Substitutions in an antibody Fv against a thioredoxin domain-containing protein from Bacilli

This site on a thioredoxin domain-containing protein from Bacilli posed two chemical problems at once. A helix and the loop after it presented carboxylates, amides and a histidine, groups that need hydrogen-bond partners when a binder displaces their water. Nearby, tryptophan, tyrosine and aliphatic side chains offered surfaces for nonpolar packing. All structures and binding effects described here were computed, and none should be taken as an experimental finding.

Target sequence: MKSIVVYGAKWCSYCKKLENWLVDNEHNYEFKDIDNEVNNQELNTYDAHGIPFIIIKDNDTKHTIEGFNPEQIKNVINS

Starting Fv: VH: EVQLQQSGPELVKPGASVKMSCKASGYTFTSYDIHWVKQKPGQGLEWIGYINPSTGITKYNEKFKGKATLTSDKSSSTAYMELSSLTSEDSAVYYCARGWYLDYWGQGTLVTVSA VL: DIVMTQSPATLSVTPGDRVSLSCRASQSIDENLHWYRQKSHESPRLLIKYVDYLESGIPSRFSGSGSGSDFTLSINSVEPEDVGVYYCQNLEGGIATFGSGTKLEIK

HC and LC denote the binder's heavy and light chains, and numbering is sequential along each chain. In the starting model, CDR-H1 and CDR-H2 met the largely polar stretch from target E37 to H49. HC W100 in CDR-H3 lay against target L43 and A48 through I51, while HC Y101 and the LC covered target W11 and the LC also reached Y14. Each mutant was made from, and compared with, the best design so far, called the parent.

1. The short version for HC S31V: likely much worse binding. The CDR-H1 serine had rested against target Q41, but with valine the Fv could not be placed reliably on the target. A branched, nonpolar side chain may have been too bulky so close to this polar helix.

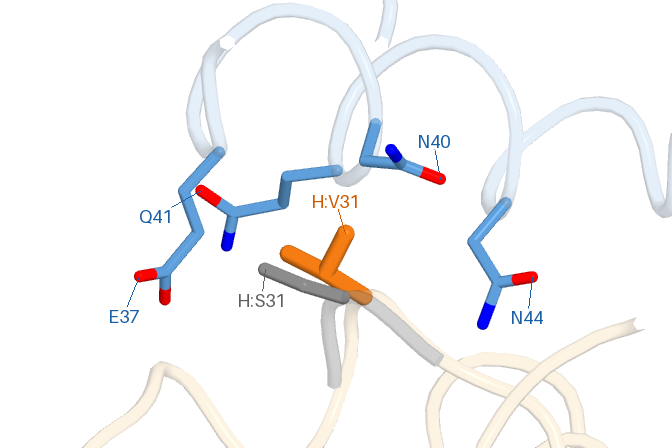
HC S31V laid onto the parent's pose, with the old side chain gray, the new one orange, and target E37, N40, Q41 and N44 blue. Throughout, dashed lines are the polar contacts of just the one model drawn; the text counts only contacts that most of the models share.

2. HC Y50N with LC G94E yielded a far looser predicted binder. HC Y50 had hydrogen-bonded to target D47 and H49 and leaned on the histidine, which LC G94 only grazed. The mutant had no dependable binding geometry. Asparagine may have been too short to replace the tyrosine, and glutamate added negative charge near an acidic loop, but the two effects were not separated.

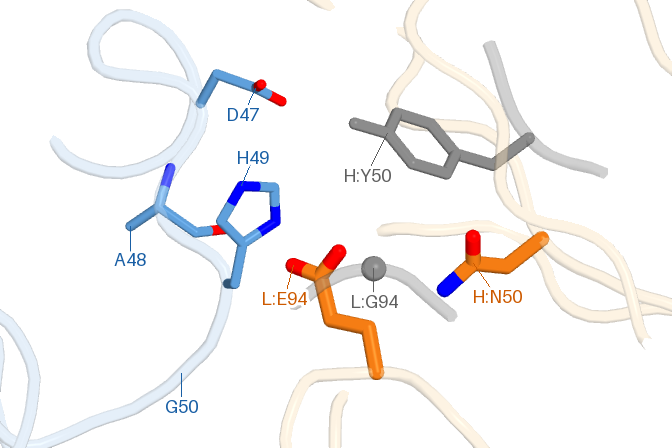
HC Y50N and LC G94E with target D47, A48, H49 and G50.

3. The LC Y53W mutant brought no predicted gain or loss, and the parent was retained. Both rings at this CDR-L2 position lay against target W11, so the extra aromatic surface apparently added little to the existing contact.

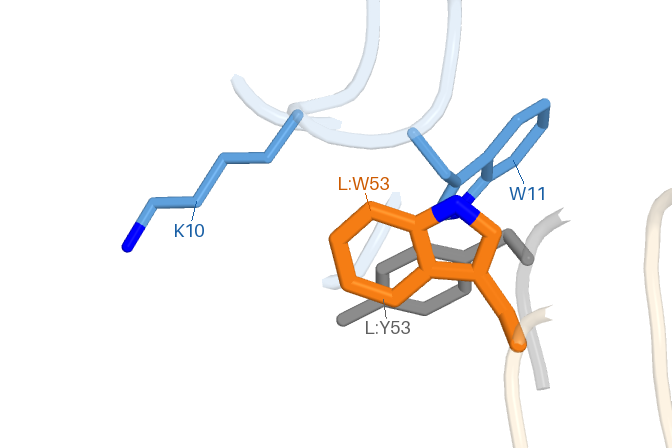
LC Y53W with target K10 and W11.

4. For HC T30K with HC N52Q, the forecast was much worse binding. HC T30 had hydrogen-bonded to target Q41 and, through its backbone, to N44. HC N52 had bonded to target D47 and to both the side chain and backbone of N44. No trustworthy complex emerged for the mutant. Hydrogen bonds depend on distance and angle, so either longer side chain could have disrupted this network despite being polar.

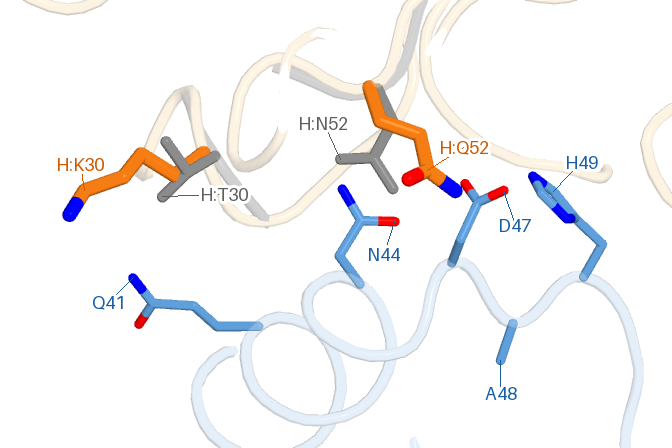
HC T30K and HC N52Q laid onto the parent's pose, with target Q41, N44, D47, A48 and H49.

5. LC Y50V and LC G94I, applied together, gave a looser binder in the model. LC Y50 had spanned target W11 and I51, whereas valine reached only W11. Isoleucine made fuller contact with target H49 than glycine had. That added packing may have failed to repay the loss of the ring, or may itself have been unfavorable.

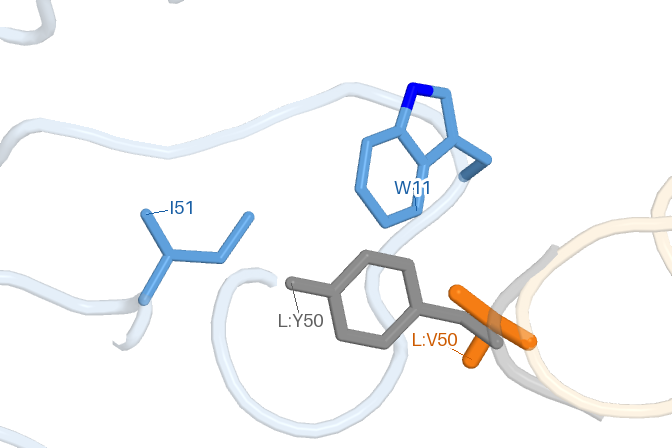
LC Y50V with target W11 and I51.

6. The HC I57Y mutant was one to drop, as it was predicted to bind worse. Isoleucine and tyrosine both sat against target D47 from CDR-H2, and the new hydroxyl gained no hydrogen bond to the target. The contacts did not explain the decline.

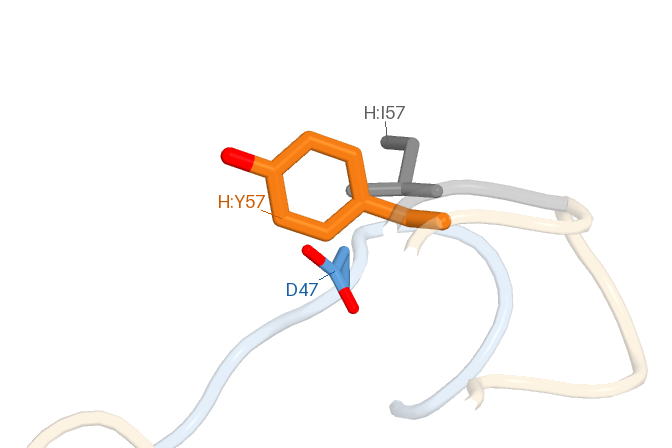
HC I57Y with target D47.

7. In short, HC S31L with LC Y53L meant likely far worse binding. The original residues had contacted target Q41 and W11, respectively, but the mutant's placement was too uncertain to assign contacts. Together with HC S31V, this suggested little tolerance for nonpolar bulk at HC 31, although losing the LC ring could also have contributed.

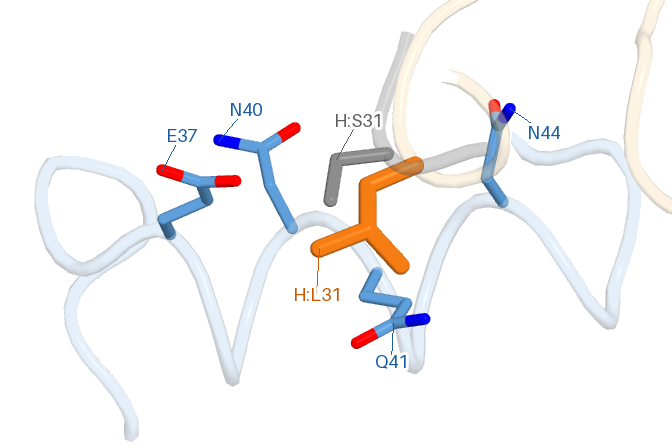
HC S31L laid onto the parent's pose, with target E37, N40, Q41 and N44.

8. HC Y101M yielded a much tighter predicted binder and became the parent. The CDR-H3 tyrosine had packed against target W11, which methionine only brushed. The new contacts appeared in CDR-H1, where HC S31 now touched and hydrogen-bonded to target E37 and used its backbone to bond to N40. Replacing a rigid ring with a flexible side chain may have let the Fv settle better against the helix. Less contact at the substituted position thus accompanied more contact elsewhere.

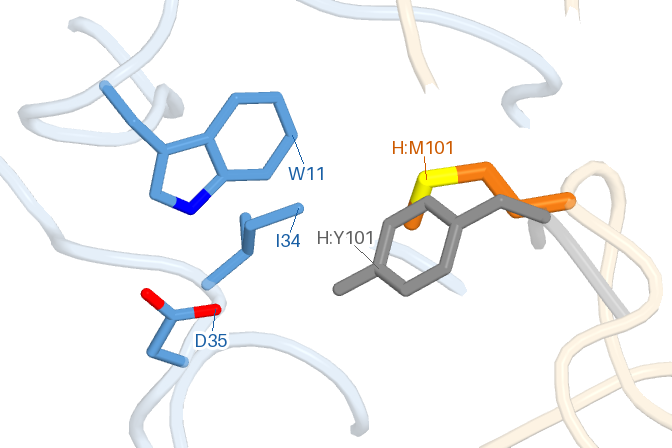
HC Y101M with target W11, I34 and D35.

9. The LC E31D mutant came out about even in predicted binding and was not kept. The shorter acid in CDR-L1 still lay against target Y14, while HC S31 lost its packing against target E37. Neither difference seemed to matter much.

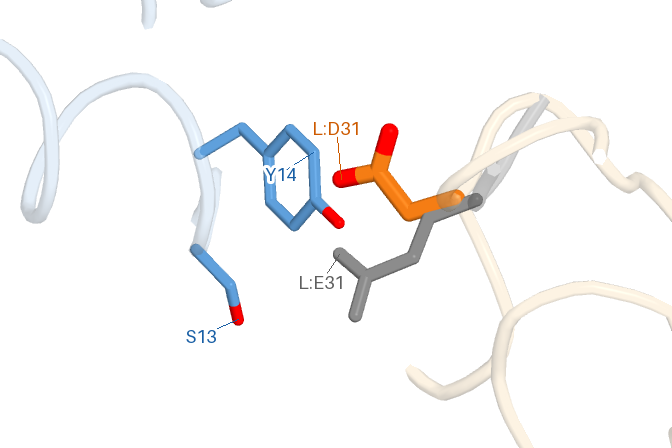
LC E31D with target S13 and Y14.

10. The verdict on HC S31A with LC Y53H was likely better binding, and both were carried forward. Alanine gave up the serine's contacts with target E37 but kept the backbone hydrogen bond to N40 and the packing against Q41. Histidine preserved the contact with target W11. Small size therefore seemed more important than a hydroxyl at HC 31, consistent with the valine and leucine mutants, though neither substitution could be credited alone.

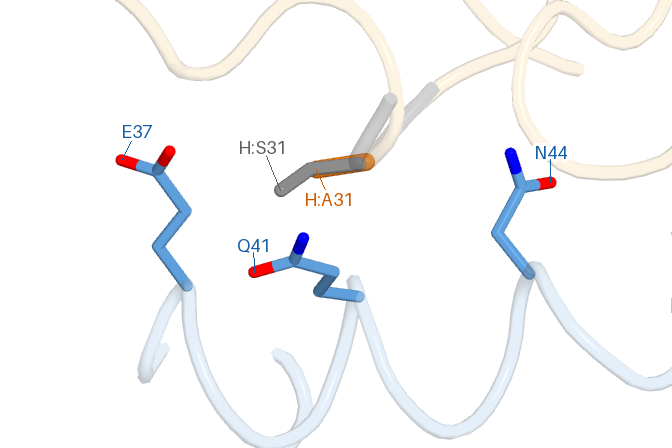
HC S31A with target E37, Q41 and N44.

11. HC G99Y, applied to this parent, produced a far looser binder by prediction. The CDR-H3 glycine had made no consistent target contact. Tyrosine packed against target H49 and hydrogen-bonded to its backbone, while HC M101 gained packing with target W11 and LC E31 bonded to target S13. However, three packing contacts disappeared: HC Y50 with target D47, HC W100 with target A48, and LC L91 with target H49. The ring probably made room for itself by displacing well-seated neighbors.

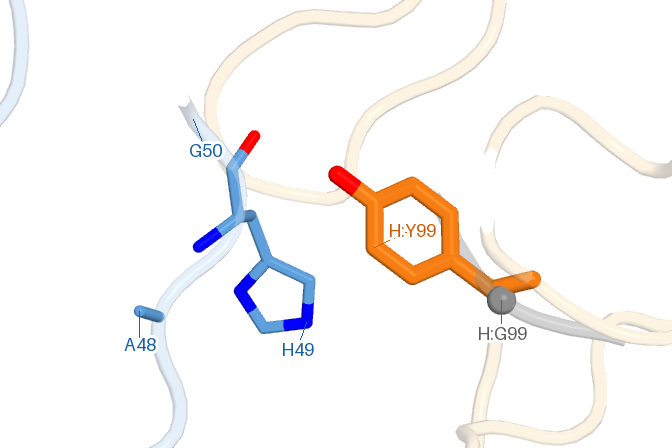
HC G99Y with target A48, H49 and G50.

12. The mutant combining HC G99Y and LC N32Y was discarded, with much weaker binding expected. HC Y99 engaged target H49 as before. LC N32 had lacked a stable target contact, and its replacement only skimmed target I51 and G67. The second ring evidently did not offset the cost of the first.

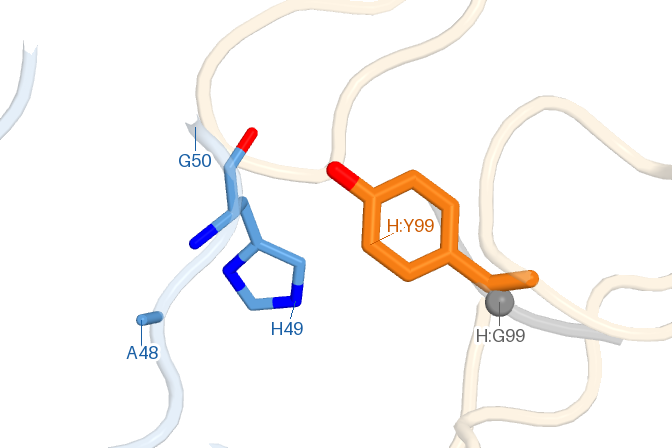
HC G99Y in the double mutant, with target A48, H49 and G50.

13. The short version for HC S54L with HC M101Y: likely worse binding. Leucine turned marginal CDR-H2 contacts with target N44 and T45 into fuller packing, while the restored tyrosine, like methionine, scarcely met target W11. Elsewhere, HC Y50, T55 and W100 lost packing against target D47, T45 and I34, respectively. Undoing HC Y101M was a plausible cause, given mutant 8, but leucine's own effect remained unknown.

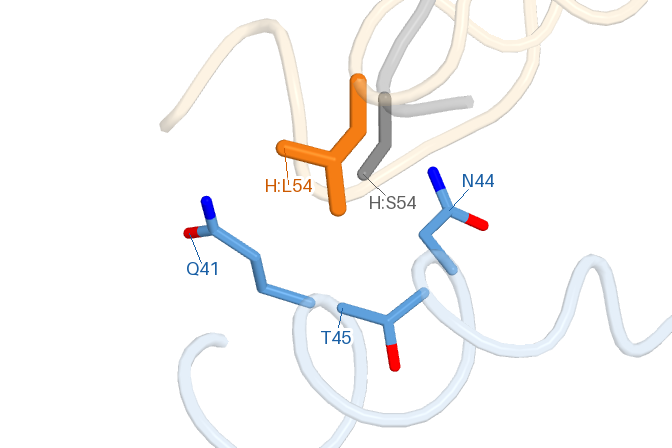
HC S54L with target Q41, N44 and T45.

14. HC Y27L with LC Y50F yielded a much looser modelled binder. Either residue at HC 27 only grazed target E37. In this parent, LC Y50 lay against target W11 and I51 and hydrogen-bonded to the I51 backbone, whereas phenylalanine kept only the W11 contact. HC Y32 shifted from target N40 to E37, LC E31 gained a bond to target S13, and HC W100 lost target I34 and L43. The tyrosine hydroxyl may have helped position the whole interface, although HC Y27L could also have reshaped CDR-H1.

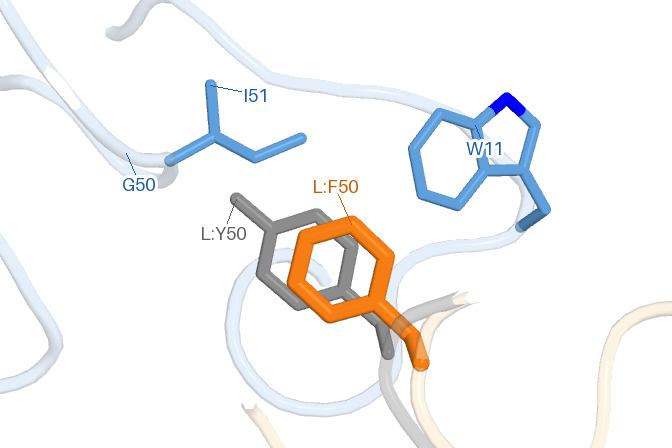
LC Y50F with target W11, G50 and I51.

15. The mutant pairing HC D33Q with HC T55I was a keeper, predicted to bind better. HC D33 had hydrogen-bonded to target H49 but sat close to the like charge of target D47. Neutral glutamine instead bonded to D47 and to the backbone of target A48. Isoleucine kept the threonine's contact with target T45 and extended it to D47. LC N32 gained a bond to the target H49 backbone, while HC I57 lost target D47 and HC W100 lost target I34. Relief of charge repulsion was a reasonable explanation, but it could not be separated from the added packing.

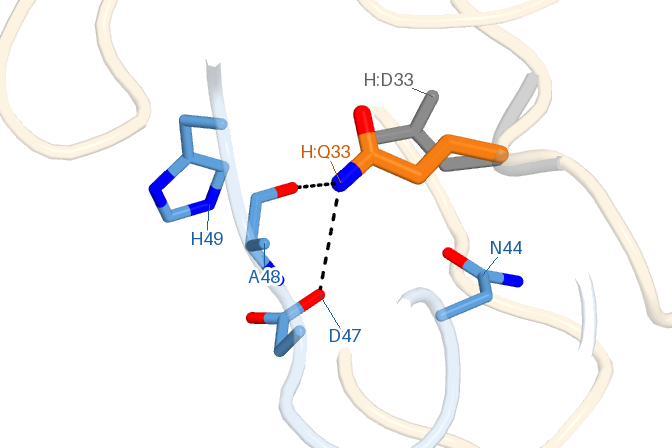
HC D33Q with target N44, D47, A48 and H49.

Mutant 15 was the best design overall, carrying HC S31A, D33Q, T55I and Y101M together with LC Y53H. Its interface was modelled with confidence, and it was predicted to bind far better than the starting Fv.

Final Fv: VH: EVQLQQSGPELVKPGASVKMSCKASGYTFTAYQIHWVKQKPGQGLEWIGYINPSIGITKYNEKFKGKATLTSDKSSSTAYMELSSLTSEDSAVYYCARGWMLDYWGQGTLVTVSA VL: DIVMTQSPATLSVTPGDRVSLSCRASQSIDENLHWYRQKSHESPRLLIKYVDHLESGIPSRFSGSGSGSDFTLSINSVEPEDVGVYYCQNLEGGIATFGSGTKLEIK

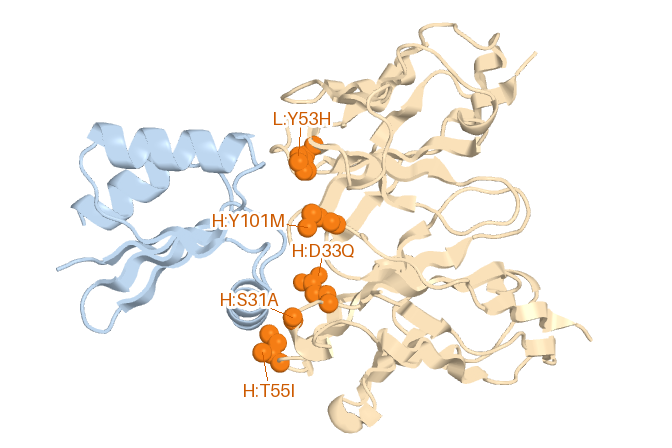
The final complex, with the target pale blue, the binder pale orange, and side chains that differ from the start as orange spheres.

Along the target's polar stretch, the predictions favored well-placed hydrogen-bonding groups: HC T28 and T30 against the helix, HC N52 between target N44 and D47, and HC Y50 between target D47 and H49. They preferred a small residue at HC 31. Around target D47, they favored a neutral amide at HC 33 in place of an acid, together with an aliphatic side chain at HC 55.

On the nonpolar side, the favored design kept HC W100, which was never varied, across target L43 and A48 through I51. It also kept tyrosine at LC 50, where both replacements lost target I51. Near target W11, methionine at HC 101 gave the only predicted gain traced to a single substitution, while LC 53 accepted several aromatic rings. The predictions argued against nonpolar bulk at HC 31 and tyrosine at HC 57 or HC 99. With less certainty, because those substitutions came in pairs, they also argued against disturbing HC T30, HC Y50, HC N52 or LC Y50.